Designing a minibinder for a Mitsuokella helix-turn-helix protein

The target is a DNA-binding helix-turn-helix protein from Mitsuokella sp. oral taxon 131.

Target sequence: MGATEKIAAFVDGLPKDCIEVRTEEQIRFHLPRKSYPCPHCGSTHTIVNSYGAVKMYGLNSSVEYIYRRRRMLCQDCKRTFSEDAPFLPMWQRTPLNRLRQVRARANFSQEDVMRAIGVSKFFYTQFEAIKDPVIPTLPVAIKIANFLHTTVEDIWGDMEGGG

Starting binder sequence: MSEEERLEAAAARMARAILRLYNRLKDDMERFSEELYDIVVMLSEGERELLIRAFRRLAERDPENREILTEFAIYVEYMLARARARRAAQ

The two are predicted to dock like this:
């Protein structure tokens, strides 16, 4: 089933009040409201911070699907996160790594590491992504580990064990 | 005219939409990263190939955004290669 078919089927099952716009060219929708524990700290004190406008997909589609995805704010840790989207596949995820934890313990900002190793903000953000981080190439991983005074294994050694 | 030309035009529109998203969210790169992931993971391998080409062509025509558009192409190439490797291991 292609991306367009998956989104169309999912939207067909949504309550009517979740459909914000329905024309021949565009369907804009949001998900039913539910509780979202903070993935950073586990708090249940989360509120809607904003709505996005994520285009959901098929290159073949004559209808533009726009997902009004909620960005949540954790009132305890003050970090934000996006609501989970049940129609997105979950099975191709890279296991988590310890990069964020090791960096924070060493008291370096993301900008400190980016500058030291010569990696863009865009890619560094992908290395620290919560759900499916990009695995750097071995040379880049070595540079990061050396800068943080640790080993590649300390940061990425558990990547194979993810569930 | 052709289906290939139509798909390439659609991929070009997608590439421009992703650049607009980046510009709206570049002060919140964690959010941009999550939204980009969600877009790419829904694409087939063939659609990812089309998007890679679209980013590279747009980078050639947009010097101001050449660097970030090239990085987007590299990211989608990574996601494509990883998907292929995971499929081969099944």
């Amino acid at each position: 089933m292609g991306a367009t078919e998956k989104i169309a089927a999912f939207v067909d099952g949504l309550p009517k009040d979740c459909i914000e716009v329905r024309t021949e060219e565009q369907i804009r929708f949001h998900l039913p409201r539910k509780s979202y524990p903070c993935p950073h700290c586990g708090s249940t004190h989360t509120i809607v911070n904003s709505y996005g406008a994520v285009k959901m997909y098929g290159l073949n589609s004559s209808v533009e699907y726009i997902y009004r995805r909620r960005r949540m704010l954790c009132q305890d840790c003050k970090r934000t996160f996006s609501e989970d989207a049940p129609f997105l596949p979950m099975w191709q995820r890279t296991p988590l790594n310890r990069l964020r934890q090791v960096r924070a313990r060493a008291n370096f900002s993301q900008e400190d590491v980016m500058r030291a190793i010569g990696v863009s903000k865009f890619f560094y953000t992908q290395f620290e992504a919560i759900k499916d981080p990009v695995i750097p190439t071995l040379p880049v991983a070595i540079k990061i580990a050396n800068f943080l005074h640790t080993t590649v294994e300390d940061i990425w050694g558990d990547m194979e064990g993810g569930g | 005219m052709s289906e290939e030309e139509r798909l390439e035009a659609a991929a070009a529109r997608m590439a421009r939409a992703i650049l607009r998203l980046y510009n709206r969210l570049k002060d919140d790169m964690e959010r941009f990263s999550e939204e980009l992931y969600d877009i790419v993971v829904m694409l087939s391998e063939g659609e990812r190939e089309l998007l890679i080409r679209a980013f590279r062509r747009l980078a050639e025509r947009d010097p101001e955004n050449r660097e970030i558009l090239t990085e987007f192409a590299i990211y989608v190439e990574y996601m494509l290669a990883r998907a292929r490797a995971r499929r081969a291991a099944q």

Every structure and binding change described here is a computational prediction, not an experimental observation.

Trial 1. What does R31E+M79R do to the starting binder? Prediction: It outperforms the start in silico and becomes the working design. In the binder's second helix, R31 puts a positive charge beside target R71, whereas E31 packs there without that repulsion. In the fourth helix, M79 has no steady contact, but R79 forms a salt bridge and a backbone hydrogen bond with target D132. Binder E35 also gains a bridge to target R69. Better charge matching probably helps, though neither change is tested alone.

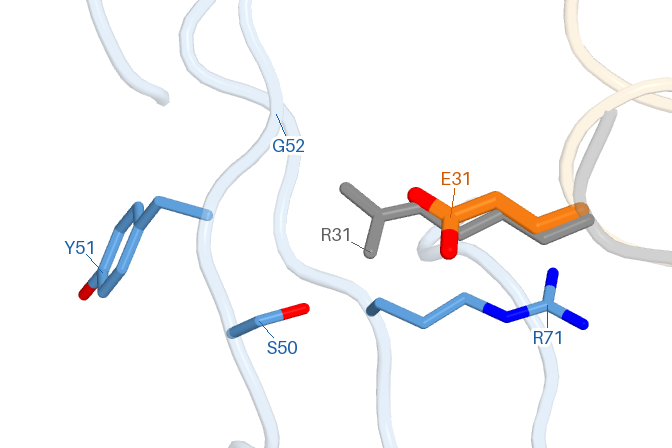
R31E near target Y51, G52 and R71, with the old side chain gray, the new one orange and target residues blue. In every panel, a dashed line is a polar contact in that particular model; the description keeps to bonds found in a majority of the models.

Trial 2. How does R79Q affect the working design? Prediction: Computed binding holds steady, so R79 stays. Neutral glutamine only grazes target D132, giving up arginine's salt bridge and hydrogen bond. Binder R82 bridges to D132 instead, which may compensate.

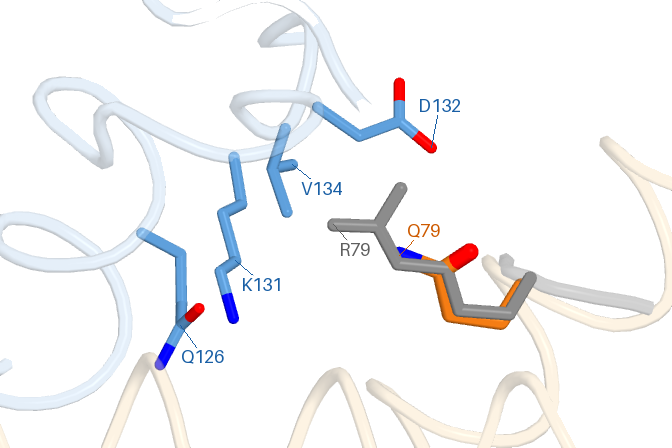
R79Q with target Q126, K131, D132 and V134.

Trial 3. And histidine at that position, R79H? Prediction: It performs on a par with the working design in silico and is not adopted. The shorter, mostly uncharged side chain just brushes target D132 and V134, and binder R82 again takes up the salt bridge. D132 apparently need not get its partner from position 79.

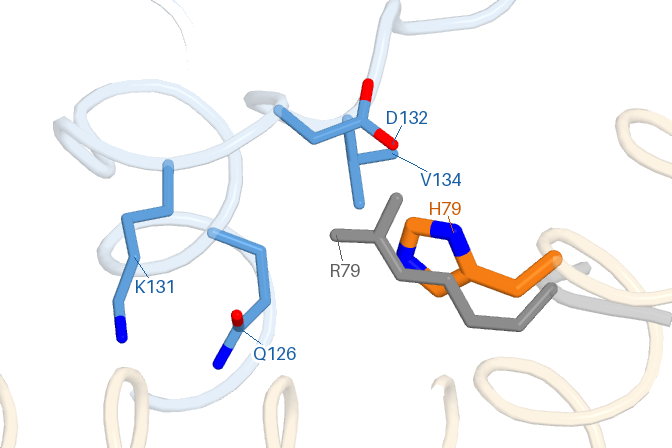
R79H with target Q126, K131, D132 and V134.

Trial 4. What comes of F32L+R86I? Prediction: The pair is expected neither to help nor to hurt, and is set aside. Leucine in the second helix packs against target F122 as phenylalanine does, suggesting that a ring is optional here. I86, in the fourth helix, loses arginine's bridge to target D132, while binder R82 gains one.

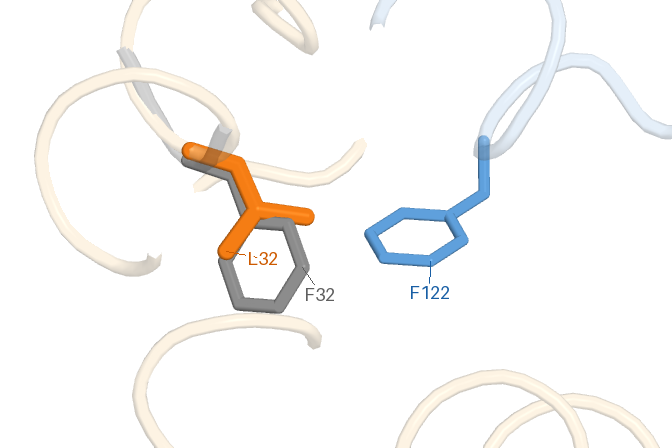
F32L beside target F122.

Trial 5. What happens with E71L, in the fourth helix? Prediction: Computed binding barely moves, and E71 remains. Leucine cannot make glutamate's hydrogen bond to target S120, but still rests against target F122 and F123. That packing may matter more than the polar contact.

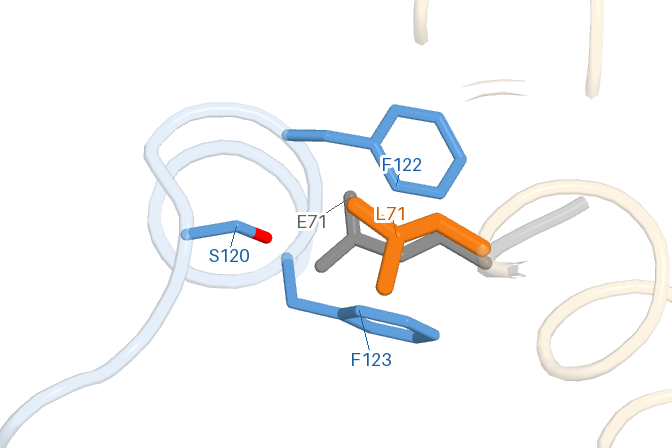
E71L with target S120, F122 and F123.

Trial 6. What is the effect of E35D, in the second helix? Prediction: It is predicted to strengthen binding and joins the working design. Aspartate keeps glutamate's packing against target V54 and salt bridge to target R69. The differences lie elsewhere: binder R24 gains a hydrogen bond to the backbone of target A53, binder E30 and R82 gain bridges to target R71 and D132 respectively, and binder E34 loses a hydrogen bond to target S82. The shorter acid may let the helix settle more favorably against the target's strands.

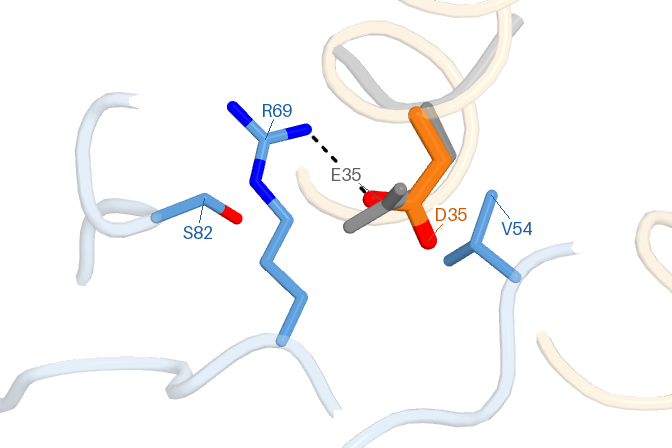
E35D with target V54, R69 and S82.

Trial 7. How does I74D fare? Prediction: The model sees little difference in binding, so I74 stays. Both side chains lie against target F123 from the fourth helix. A charge would normally suit an aromatic surface poorly, so this spot may be partly exposed to water.

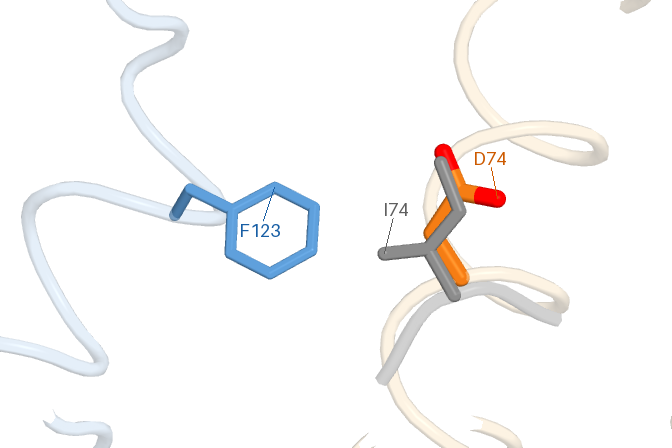
I74D beside target F123.

Trial 8. What about D35L+M42A, both in the second helix? Prediction: Computed binding goes down sharply, and the pair is dropped. L35 loses aspartate's contacts with target V54 and R69. A42 retains none of methionine's packing against the hydrophobic patch of target A3, I7, M56, F87 and L88. The binder shifts, and its first helix leaves target L59. Either change could be responsible.

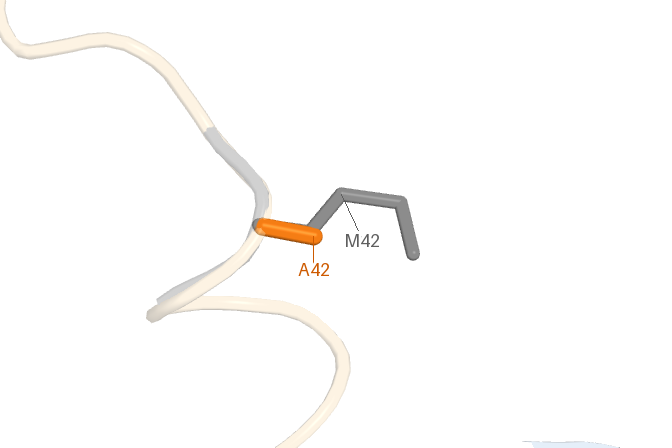
M42A, with the old binder laid onto the new pose and no target residue near enough to draw.

Trial 9. Where does L21F+E30T lead? Prediction: It underperforms badly in silico and is discarded. In the first helix, L21 scarcely reaches target A53, whereas F21 packs against target K55. In the second, E30 bridges to target R71, R79 and R100, but T30 only skims target R71 and T125. Removing an acid from this arginine cluster is a plausible cause, though the bulkier F21 may contribute.

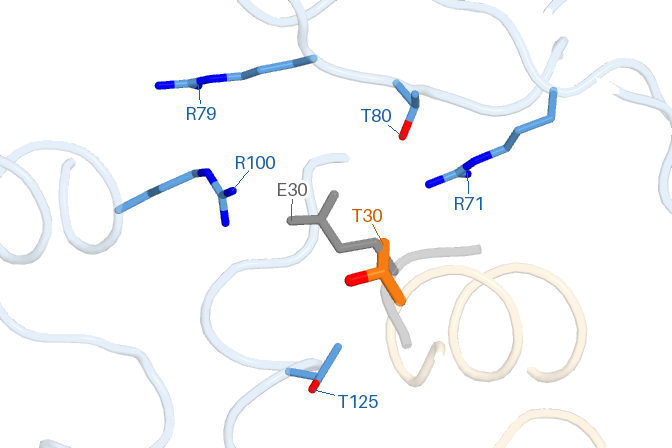
E30T with target R71, R79, R100 and T125.

Trial 10. What follows from A10D+M42G? Prediction: The pair is expected to hurt considerably and is not kept. A10, in the first helix, packs against target L59, while D10 finds no steady partner. Glycine at 42 has no side chain for the hydrophobic patch and tends to destabilize helices. The binder moves, and its L7 and A11 also lose target L59, consistent with both changes undermining nonpolar packing.

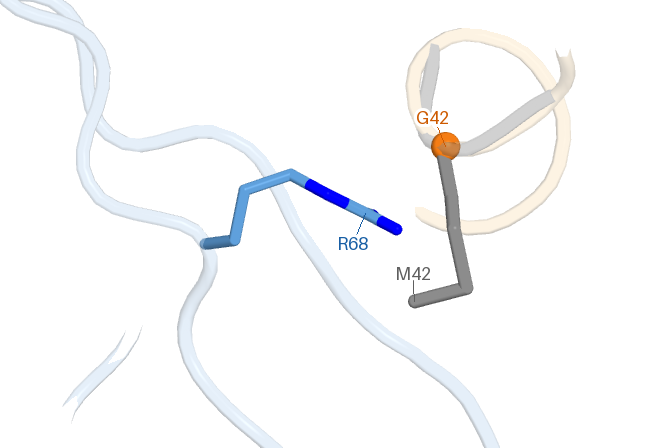
M42G near target R68, with the old binder laid onto the new pose.

Trial 11. What if E31R+D35E restores these starting residues? Prediction: Computed binding falls steeply, so E31 and D35 stay. R31 again brings a like charge near target R71, and binder D28 loses its bridge to that arginine. E35 now makes only glancing contact with target V54 and no bridge to R69. The result fits a preference for well-placed acids along these basic strands.

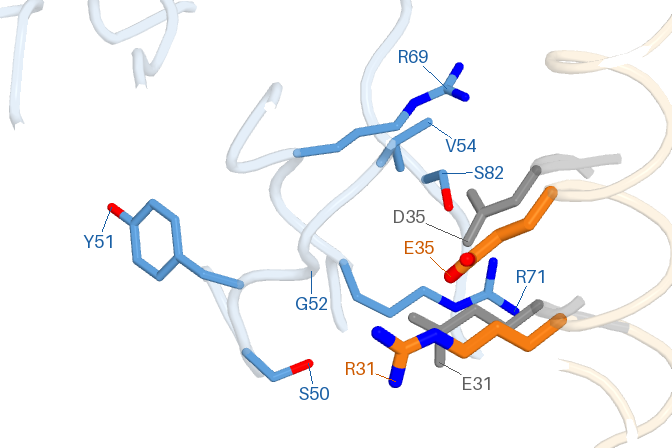
E31R+D35E with target G52, V54, R69, R71 and S82.

Trial 12. Does L7I, in the first helix, make a difference? Prediction: Hardly any in silico, and L7 is retained. Leucine packs against target L59, while isoleucine, branched nearer the backbone, only brushes it. Other binder residues around L59 probably make up for the looser fit.

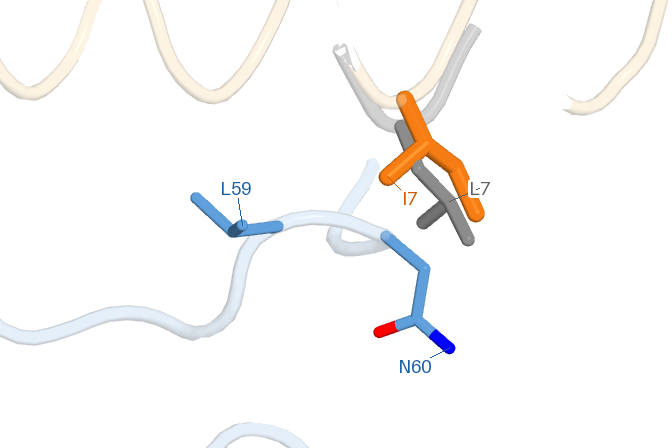
L7I with target L59 and N60.

Trial 13. What does R82A do in the fourth helix? Prediction: Computed binding stays level, and the working design stands. Alanine gives up the salt bridge to target D132 and makes no steady contact. Binder R79 and R86 still pair with that aspartate, which likely makes R82 dispensable.

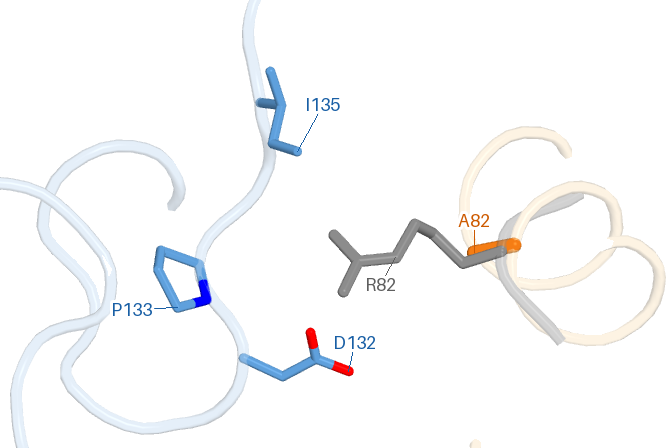
R82A with target D132, P133 and I135.

Trial 14. How does the binder respond to D35L+E47Q? Prediction: The pair is predicted to weaken binding greatly and is left out. L35 again loses target V54 and R69. In the third helix, E47 packs against target L59 and hydrogen bonds to its backbone, but Q47 does neither, and the binder shifts. This echoes trial 8, casting suspicion on D35L without isolating it.

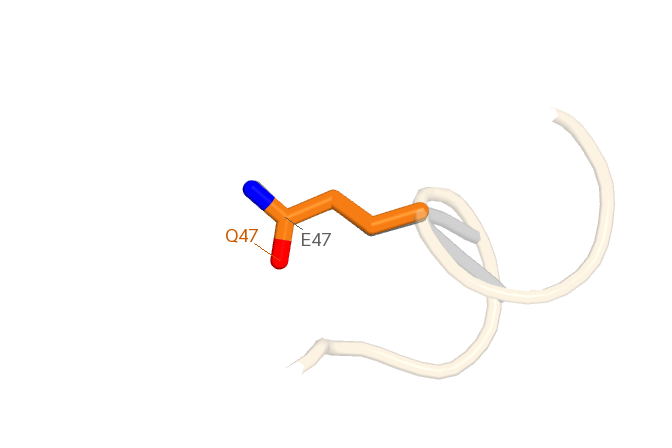
E47Q, with the old binder laid onto the new pose and no target residue near enough to draw.

Trial 15. What is the outcome of A10D+R82K? Prediction: It underperforms by a wide margin in silico and is not carried forward. K82 keeps arginine's bridge to target D132 and adds a hydrogen bond to target T94. D10 still touches target L59, but binder A11 no longer does, and binder R86 loses its bridge to D132. Since position 82 tolerates alanine, a charge pressed against greasy L59 is the likelier cause.

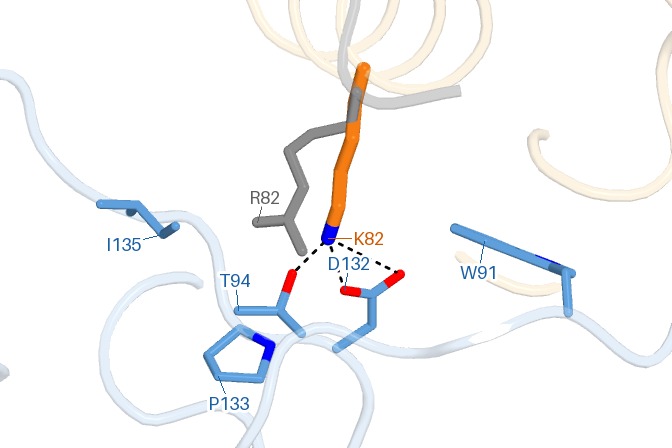
R82K with target W91, T94, D132 and I135.

Trial 16. What results from R20D+D38L? Prediction: Computed binding is essentially unchanged, and the pair is not adopted. In the first helix, D20 removes arginine's like charge near target K55 but forms no steady contact. In the second, L38 trades aspartate's bridges to target R69 and K131 for broader packing against target M56, Y67, A85, F87 and L88. Gains and losses may cancel.

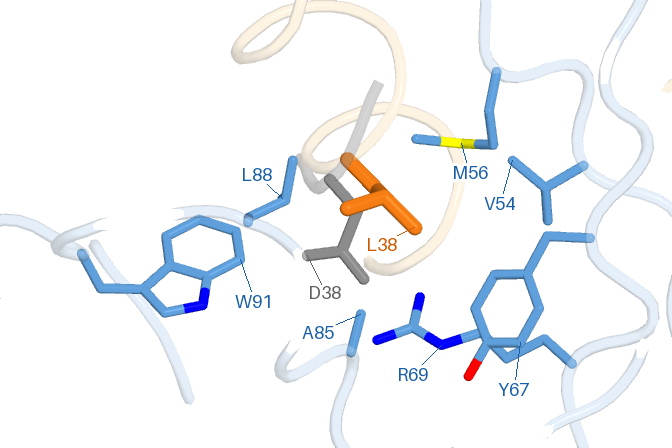
D38L with target M56, Y67, R69, A85 and L88.

The best design overall is the working design from trial 6, carrying R31E+E35D+M79R. It far outperforms the start in silico, with a confidently modelled interface.

Final binder sequence: MSEEERLEAAAARMARAILRLYNRLKDDMEEFSEDLYDIVVMLSEGERELLIRAFRRLAERDPENREILTEFAIYVEYRLARARARRAAQ

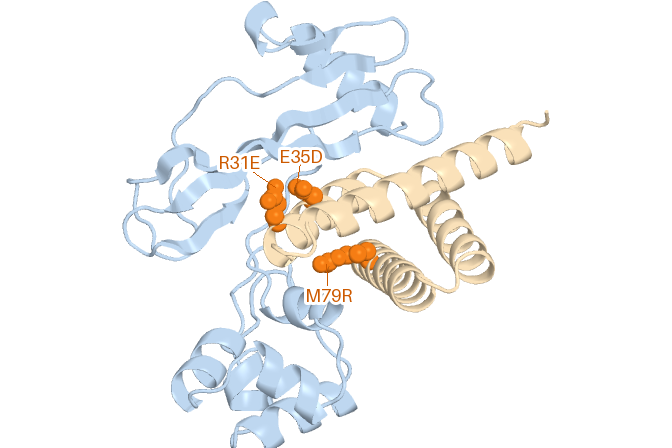
The final complex, with the target pale blue, the binder pale orange and side chains that differ from the start as orange spheres.

What does this target want from a binder? The predictions favor acids along the second helix, at binder positions 30, 31 and 35, facing target R69, R71 and neighboring arginines. At 35, aspartate is preferred to glutamate. They also favor a large nonpolar side chain such as methionine at binder 42, and a small nonpolar one at 10, which flanks target L59 together with binder E47.

Binder F32, L36, I68, F72 and Y75 cover target F122, though only position 32 is varied, and it accepts leucine. A basic partner for target D132 appears throughout, but no one arginine at binder 79, 82 or 86 seems essential. Binder positions 7, 38, 71 and 74 also tolerate the alternatives tried.

The predictions argue against a positive charge at binder 31, a charge at 10, losing the acid at 30, 35 or 47, and shrinking 42. These cautions all come from paired changes, so each position's share remains uncertain.